Designing a minibinder against enolase-phosphatase E1

A lone tryptophan stands out in the binding site on enolase-phosphatase E1 from Sordariomycetes, a surface of helices and loops that also carries several lysines. The binder set against it is a 66-residue helical minibinder.

Target sequence: MSTAVVSPIKVVLLDIEGTVCPISFVKDVLFPYALNALTKDLDSLWDTEAFQPYKIAFPPEYQQSKEAFSAHAADLIARDVKISYLKSLQGHLWKEGYQKGEFAAPLFPDVADAIARWKASGLRVMIYSSGSVPAQKLFFGHTNATPADLTDNISDWFDTVNAGLKNEQSSYEKIAAKYSSEAAPAEWLFLSDNLKEVEAARAAGMQSLPVIRPGNLPLPVENALSAEAIIDFSSINPTEA

Starting binder: QEFLEEFSPFFSEEAKQFLELLKKFQEAGASDEDYAFLYWMFFYDADDEEEEKQLLKVYLEFKKQQ

In silico complex, binder last:
Amino acid sequence: MSTAVVSPIKVVLLDIEGTVCPISFVKDVLFPYALNALTKDLDSLWDTEAFQPYKIAFPPEYQQSKEAFSAHAADLIARDVKISYLKSLQGHLWKEGYQKGEFAAPLFPDVADAIARWKASGLRVMIYSSGSVPAQKLFFGHTNATPADLTDNISDWFDTVNAGLKNEQSSYEKIAAKYSSEAAPAEWLFLSDNLKEVEAARAAGMQSLPVIRPGNLPLPVENALSAEAIIDFSSINPTEA
Amino acid sequence: QEFLEEFSPFFSEEAKQFLELLKKFQEAGASDEDYAFLYWMFFYDADDEEEEKQLLKVYLEFKKQQ
């Protein structure tokens, strides 16, 4: 059991995939859910106003009936065809699945308790993910924790649009600058399973630790940062710095 | 919009498809949330960092014109 020692911090910035949840969630839960929803829910969706952009994105010959539409979508999925209008349909079905409670965002067992502990200690907890801010809010609004909605525990949300790409130093500088009156960069702790992201955050002056989670690829042994990795958030205790 | 049209011949096929679908969504009256999820789906499925950069560039320029 290892204890990570960090300098005093005011903000914990969290990556999502491979850091707070299994990297496999999208592949093993969301994509199969979308396939099932296509055959189960299409009748109720077909004439809704919200569905029309997704319907008309298909070629006209497949828009004429639910049967033609679903058969084409199922054929594309079976052949693993990567095509724009199928991607858009899948994303819409994921959003609806969250909203219906058909699945829960699978946080690792330590994550909800850690967020609560950090917040109780006076830290701010924020998210930085390649997932868009609306997707992040859906994720944290429908978790496997009790209570399932953790969004009140999250102080701010960053994505590639409002902050930039996650392997770029300037993205972390932009994030830190938003709170420059409250925290210096060195008072931020960024946690991520990706060493390029950890390096970018450190280059911006943040503290940062790599995270190893079940299901992730091994960290490259030749990178010195791999030796600094933590396996869960129980070792992150701001009162010990 | 002129900037996106000028550089579209140099985008990957995926970035071109993304831009085309953004335009269809716009014509259909899609919401900002619809655009954000569409962007996420393309970004998630990107093959490499260069594809990610192109998708972000397309999306940021599209958003400026909203």
């Amino acid at each position: 059991m290892s204890t990570a020692v960090v300098s005093p911090i005011k903000v914990v910035l969290l990556d999502i995939e491979g850091t707070v949840c299994p990297i496999s969630f999208v592949k093993d839960v969301l994509f199969p859910y979308a396939l099932n929803a296509l055959t189960k829910d299409l009748d109720s969706l077909w004439d809704t106003e919200a569905f029309q952009p997704y319907k008309i994105a298909f070629p006209p010959e497949y828009q004429q009936s639910k049967e033609a539409f679903s058969a084409h979508a199922a054929d594309l999925i079976a052949r693993d065809v990567k095509i724009s209008y199928l991607k858009s349909l899948q994303g819409h079905l994921w959003k609806e699945g969250y909203q219906k409670g058909e699945f829960a965002a699978p946080l690792f067992p330590d994550v909800a308790d850690a967020i609560a502990r950090w917040k109780a200690s006076g830290l701010r907890v924020m998210i930085y993910s390649s997932g868009s801010v609306p997707a992040q809010k859906l994720f944290f609004g429908h978790t496997n924790a009790t209570p399932a909605d953790l969004t009140d525990n999250i102080s701010d949300w960053f994505d590639t649009v409002n902050a930039g790409l996650k392997n770029e130093q300037s993205s972390y500088e932009k994030i830190a600058a938003k709170y420059s009156s409250e925290a210096a960069p060195a008072e931020w702790l960024f946690l991520s399973d990706n060493l390029k992201e950890v390096e970018a955050a450190r280059a911006a002056g943040m503290q940062s630790l790599p995270v190893i989670r079940p299901g992730n690829l091994p960290l490259p042994v030749e990178n010195a940062l791999s030796a600094e990795a933590i396996i869960d958030f129980s070792s992150i205790n701001p009162t010990e710095a | 919009q002129e900037f996106l049209e000028e550089f579209s011949p140099f985008f990957s096929e995926e970035a071109k498809q993304f831009l085309e679908l953004l335009k269809k969504f716009q014509e259909a009256g899609a919401s900002d949330e619809d655009y954000a999820f569409l962007y996420w789906m393309f970004f998630y499925d990107a093959d490499d960092e260069e594809e990610e950069k192109q998708l972000l560039k397309v999306y940021l320029e599209f958003k400026k014109q909203q």

Every structure and every effect on binding described here is computed, not measured. Each trial makes one or more replacements in the incumbent, the best binder so far, and is compared with it.

Trial 1. How should M to A at position 41 rank against the incumbent? Result: About level in predicted binding, so methionine stays. From binder helix 3, M41 reaches the target's F31, K87, Q90, G91 and the tryptophan, W94. Alanine instead meets target S84, K87 and S88, while the binder's F37 and W40 pick up contacts nearby. These neighbors may make up for the missing bulk.

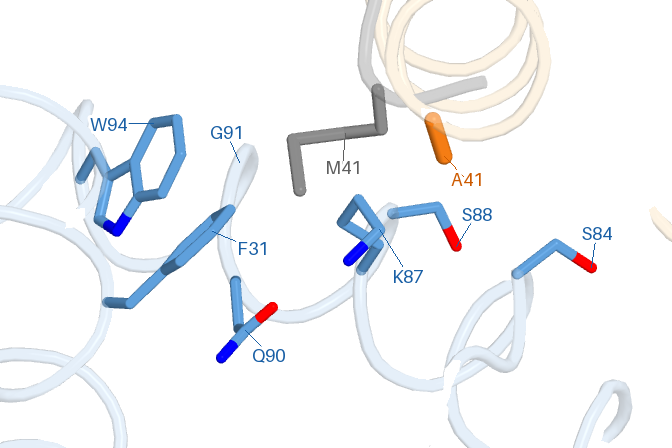
M to A at position 41, with the old side chain in gray, the new one in orange and target residues, including F31, K87 and W94, in blue. Throughout, dashed lines are the polar contacts of just the one model drawn; only those that persist from model to model count as bonds in the text.

Trial 2. Does W to Y at position 40 make the binder hold on more tightly? Result: Seemingly yes; the modelled grip tightens, and Y40 is carried forward. Both rings, on helix 3, lie against target W94, G131 and A135. Elsewhere, binder Q17 gains target S84 and binder F25 loses target S88. The smaller ring may fit more comfortably, but the contacts do not explain the gain.

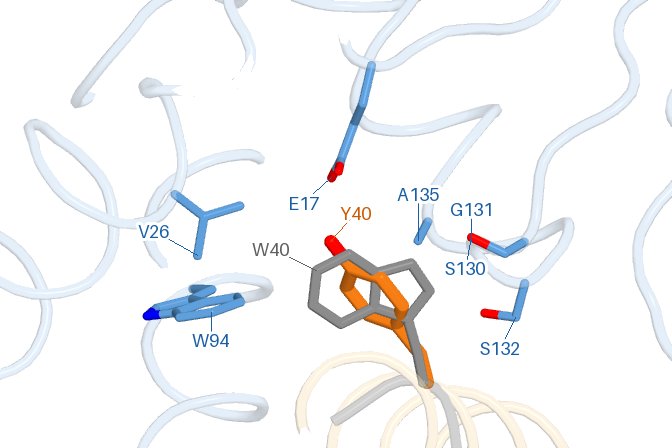
W to Y at position 40, with target W94, G131 and A135.

Trial 3. Would E to N at position 49 give me a better binder than I have now? Result: No, a far worse one is predicted. On helix 4, E49 forms a hydrogen bond with target N167 and a salt bridge with target K196. Asparagine, shorter and uncharged, makes no lasting contact, which suggests that reach, charge or both matter here.

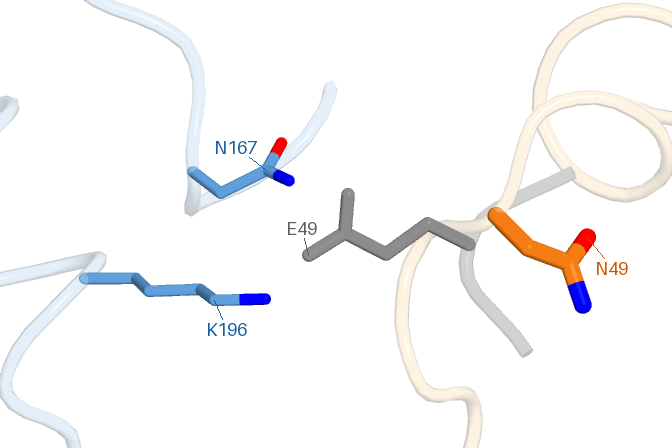
E to N at position 49, with target N167 and K196.

Trial 4. Is the binder worse with F to I at position 25, A to G at 36, Y to D at 39 and Y to F at 44? Result: Yes, it is predicted to be far worse. In the incumbent, F25 rests on target P53 and Y54, and Y44 on target V26, while A36 and Y39 hydrogen-bond to target S132 and T160, respectively. The variant cannot be placed reliably. Lost aromatic surface and a helix-loosening glycine are plausible causes, though no replacement is isolated.

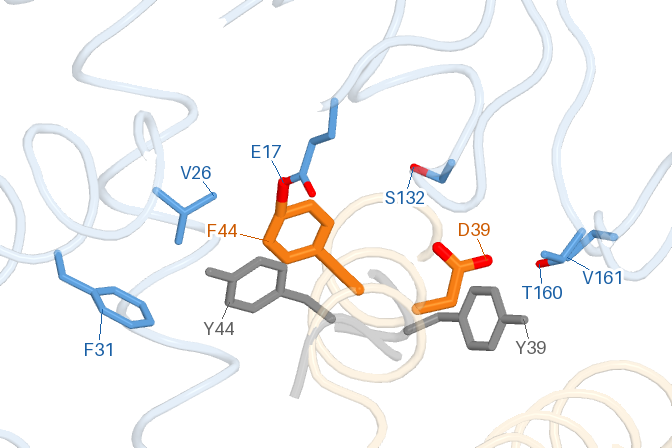
Y to F at position 44 and Y to D at 39, with target V26, F31, T160 and V161.

Trial 5. Is it deleterious to combine K to V at position 24, F to I at 25, K to G at 53 and L to D at 56? Result: Yes, severely so in the prediction. Binder K24 only grazes the target, but F25 covers target P53 and Y54, and binder K53 and L56 both lean on target L165. The variant's position is uncertain. Glycine and aspartate may strip helix 4 of its nonpolar contact, although the other replacements could contribute.

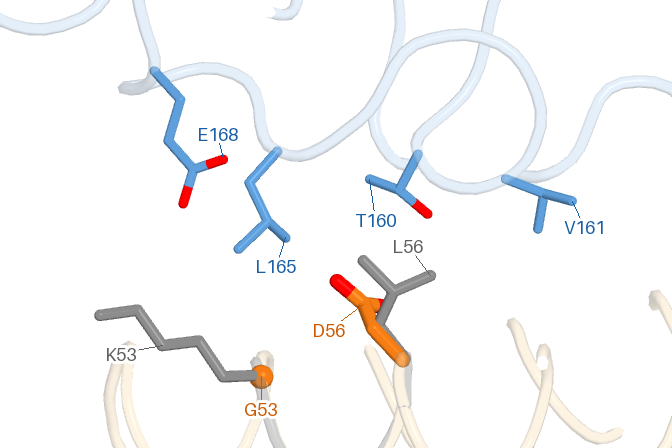
L to D at position 56 and K to G at 53, overlaid on the incumbent's pose, with target T160, V161 and L165.

Trial 6. Would L to P at position 56 be expected to raise or lower binding? Result: Lower it, most likely, and by a lot. Leucine sits against target T160 and L165, whereas proline just brushes T160. Binder E49 also loses its links to target N167 and K196, so proline probably distorts helix 4 beyond its own position.

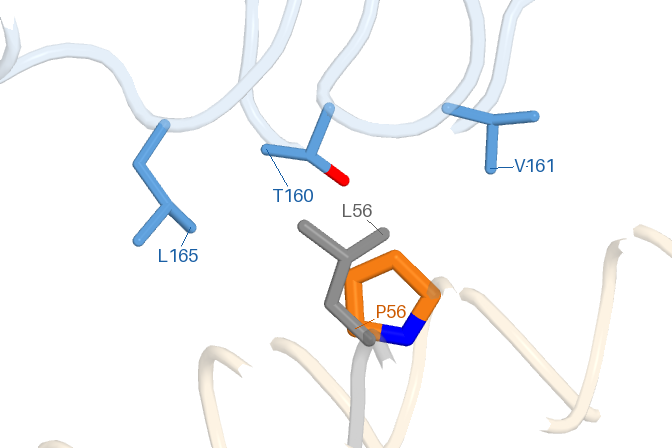
L to P at position 56, with target T160, V161 and L165.

Trial 7. Where should K to R at position 53 rank against the incumbent? Result: Roughly level in computed binding, so lysine stays. Both side chains lie along target L165, and their similar aliphatic stems presumably do the same job.

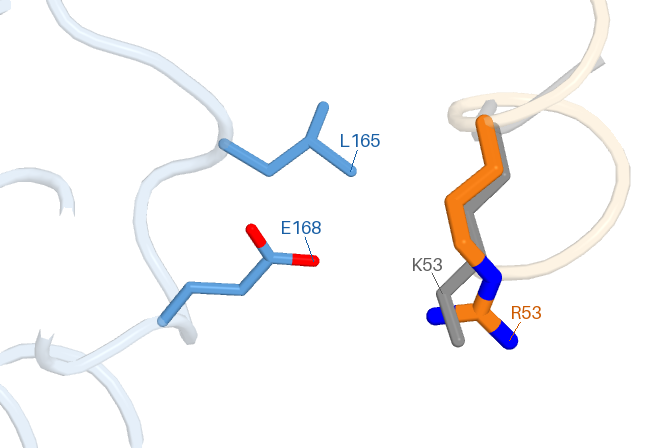
K to R at position 53, with target L165 and E168.

Trial 8. Does Y to A at position 40 tighten the hold on the target? Result: Seemingly not; the predicted grip loosens sharply. Tyrosine fills the space by target W94, G131 and A135, and with alanine no dependable binding arrangement emerges. A methyl group is probably too small for a spot that accepts both tyrosine and tryptophan.

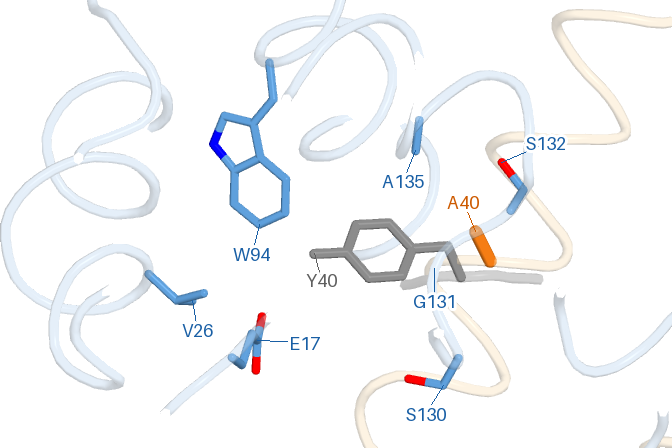
Y to A at position 40, with target W94, G131 and A135.

Trial 9. Would choosing L to S at position 38 get me a better binder? Result: No, an equivalent one is expected, and leucine stays. L38 rests on target S88, while serine only skims target Y54 and S88. Binder L21 now contacts target S88 and may cover for the loss, so position 38 appears tolerant.

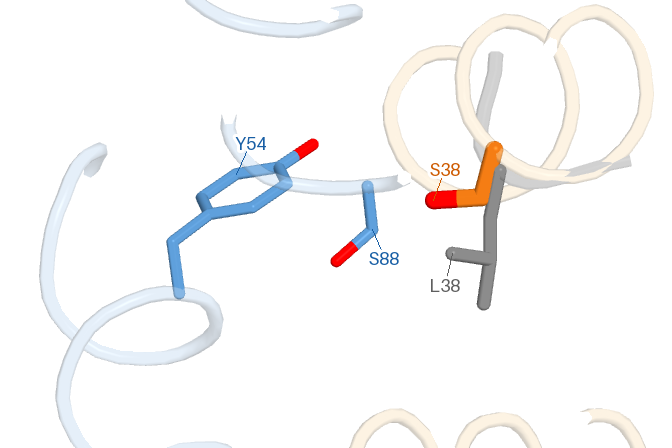
L to S at position 38, with target Y54 and S88.

Trial 10. Is binding worse with E to Y at position 33, D to I at 34, F to I at 43 and L to A at 60? Result: Yes, far worse as modelled. The incumbent's E33 and D34 both pair with target K95, its F43 meets target S130, T160 and L165, and its L60 meets target V161. The variant has no trustworthy placement, and the effects of lost charge and lost packing cannot be separated.

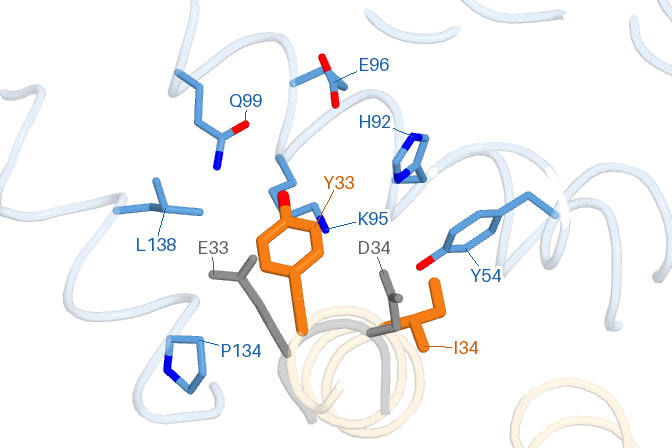
E to Y at position 33 and D to I at 34, overlaid on the incumbent's pose, with target Y54, K95 and Q99.

Trial 11. Is D to W at position 34 deleterious to binding? Result: Yes, it is predicted to be strongly deleterious. Aspartate hydrogen-bonds to target Y54 and forms a salt bridge with target K95, while the tryptophan variant finds no convincing fit. That bridge also disappears in trial 1 at no net cost, so crowding by the large ring may matter more than the lost charge.

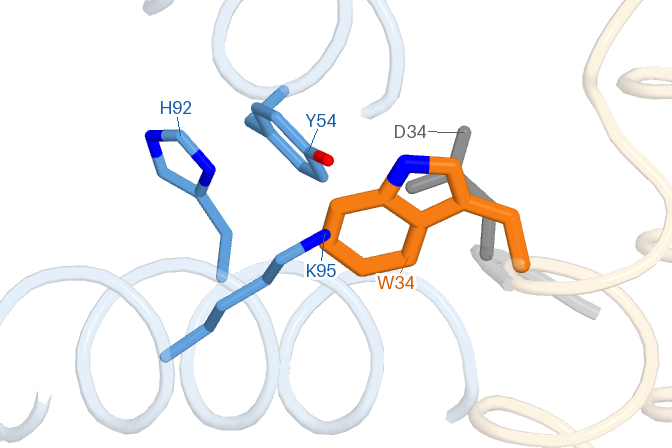
D to W at position 34, with target Y54, H92 and K95.

Trial 12. Would binding be expected to rise or fall with L to Y at position 21, K to L at 24, Y to V at 40 and L to F at 56? Result: Fall, most likely, and steeply. The replacements affect binder helix 2 by target A57 and S84, helix 3 by target W94 and helix 4 by target L165, and the new contacts cannot be established. Trial 8 makes the loss of the Y40 ring a suspect, but valine is not tested alone.

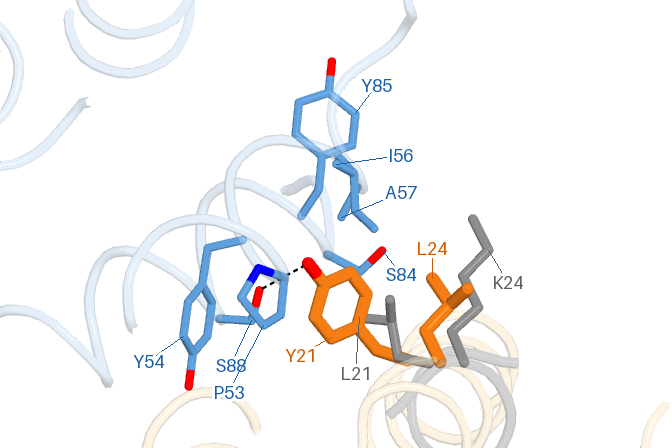
L to Y at position 21 and K to L at 24, with target I56, A57 and S84.

Trial 13. How should Y to K at position 59 rank against the incumbent? Result: Far below it in predicted binding. On helix 4, Y59 lies against target V161; with lysine, the whole binder's placement becomes doubtful. A flexible, charged side chain may cover valine poorly, though this small contact hardly explains so large a drop.

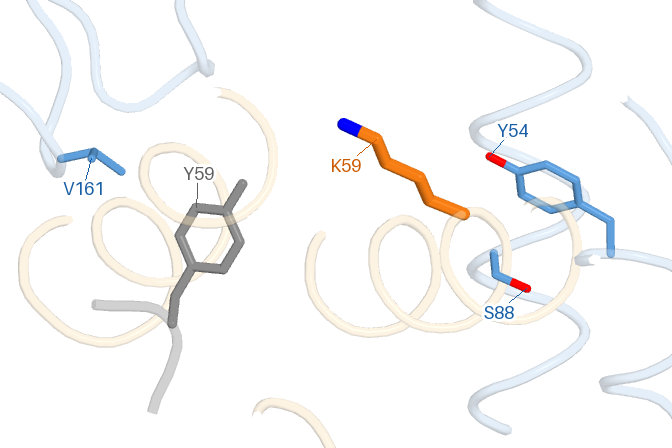
Y to K at position 59, overlaid on the incumbent's pose, with target Y54, S88 and V161.

Trial 14. Does the binder hold on more tightly with A to G at position 28, E to R at 33, D to K at 45 and E to Q at 49? Result: Seemingly not; its computed grip is much looser. Binder A28 touches target P53, and the acids all pair with target lysines: E33 with K95, D45 with K82 and K87, and E49 with K196. No reliable complex emerges for the variant. Lost attraction and new repulsion are a reasonable explanation for the group as a whole.

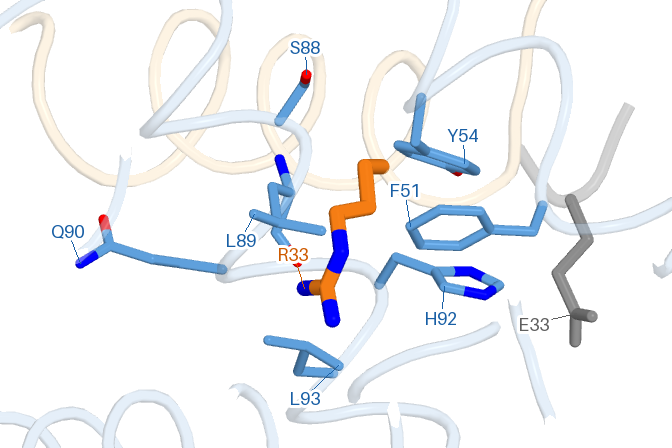
E to R at position 33, overlaid on the incumbent's pose, with target Y54, S88 and H92.

Trial 15. Would I get a better binder from E to Q at position 33, F to V at 37, L to E at 38 and Y to W at 44? Result: No, a much worse one is predicted. Before the change, binder F37 spans target K95, P134, A135 and L138, and the other three touch target K95, S88 and V26. Afterward the binder shifts, and none of the new side chains keeps a steady contact. Helix 3 seems to be unseated, though the blame cannot be divided.

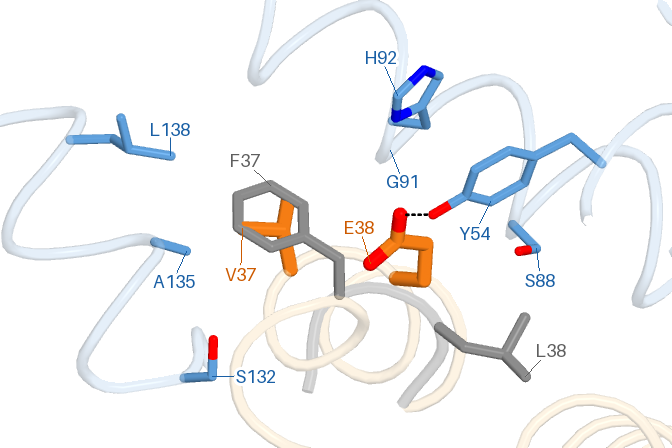
F to V at position 37 and L to E at 38, with target S88, A135 and L138.

Trial 16. Is the binder worse with L to Q at position 21, K to F at 24, L to M at 38 and K to R at 53? Result: No, it is predicted to be better, and all four are kept. Q21 gives up target A57, keeps S84, adds Y85 and hydrogen-bonds to S88. F24 settles onto target I56 and A57, a nonpolar patch that lysine only grazes. M38 still meets target S88, and R53 adds a salt bridge to target E168. Elsewhere, binder E33 trades its bridge with target K95 for a hydrogen bond to Q99, and binder D34 loses its hydrogen bond to target Y54. Arginine alone is neutral in trial 7, and no single replacement can take the credit.

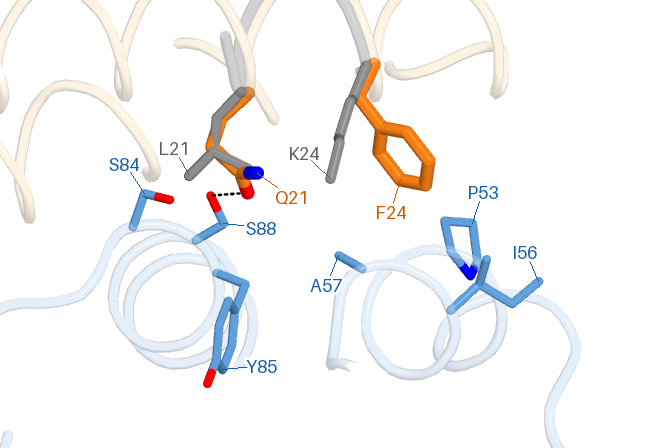
L to Q at position 21 and K to F at 24, with target I56, A57, Y85 and S88.

The best design overall is that of trial 16, carrying Q21, F24, M38, Y40 and R53. Its interface is modelled with confidence, and its predicted binding is far better than the starting binder's.

Final binder: QEFLEEFSPFFSEEAKQFLEQLKFFQEAGASDEDYAFMYYMFFYDADDEEEERQLLKVYLEFKKQQ

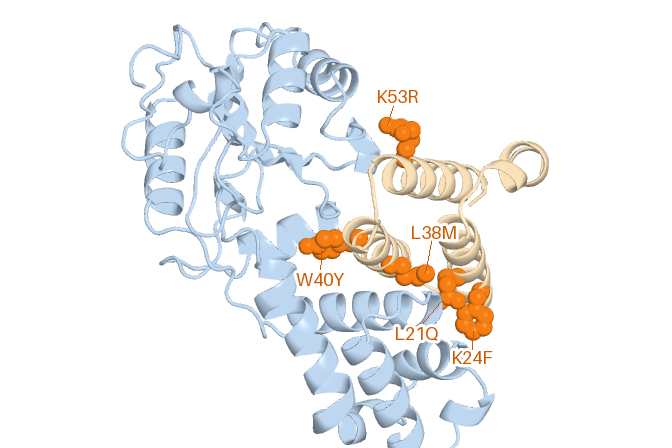
The final complex, with the target in pale blue, the binder in pale orange and the side chains that differ from the start as orange spheres.

What does this target want from a binder? On binder helix 3, the predictions favor an aromatic ring at position 40 against target W94, with tyrosine ahead of tryptophan, and aspartate over tryptophan at 34. The binder's F37, Y39, F43 and Y44 extend that face, though they are tested only in groups. On helix 4, the predictions favor glutamate at 49 for target N167 and K196, leucine at 56 for target T160 and L165, and tyrosine at 59 for target V161. On helix 2, a hydrogen-bonding side chain at 21 and an aromatic one at 24 are favored as part of a combination. Binder positions 38 and 41 tolerate smaller residues, and 53 accepts lysine or arginine. The predictions argue against shrinking position 40 to alanine, putting proline at 56 or lysine at 59, and stripping or reversing the negative charges that face the target's lysines.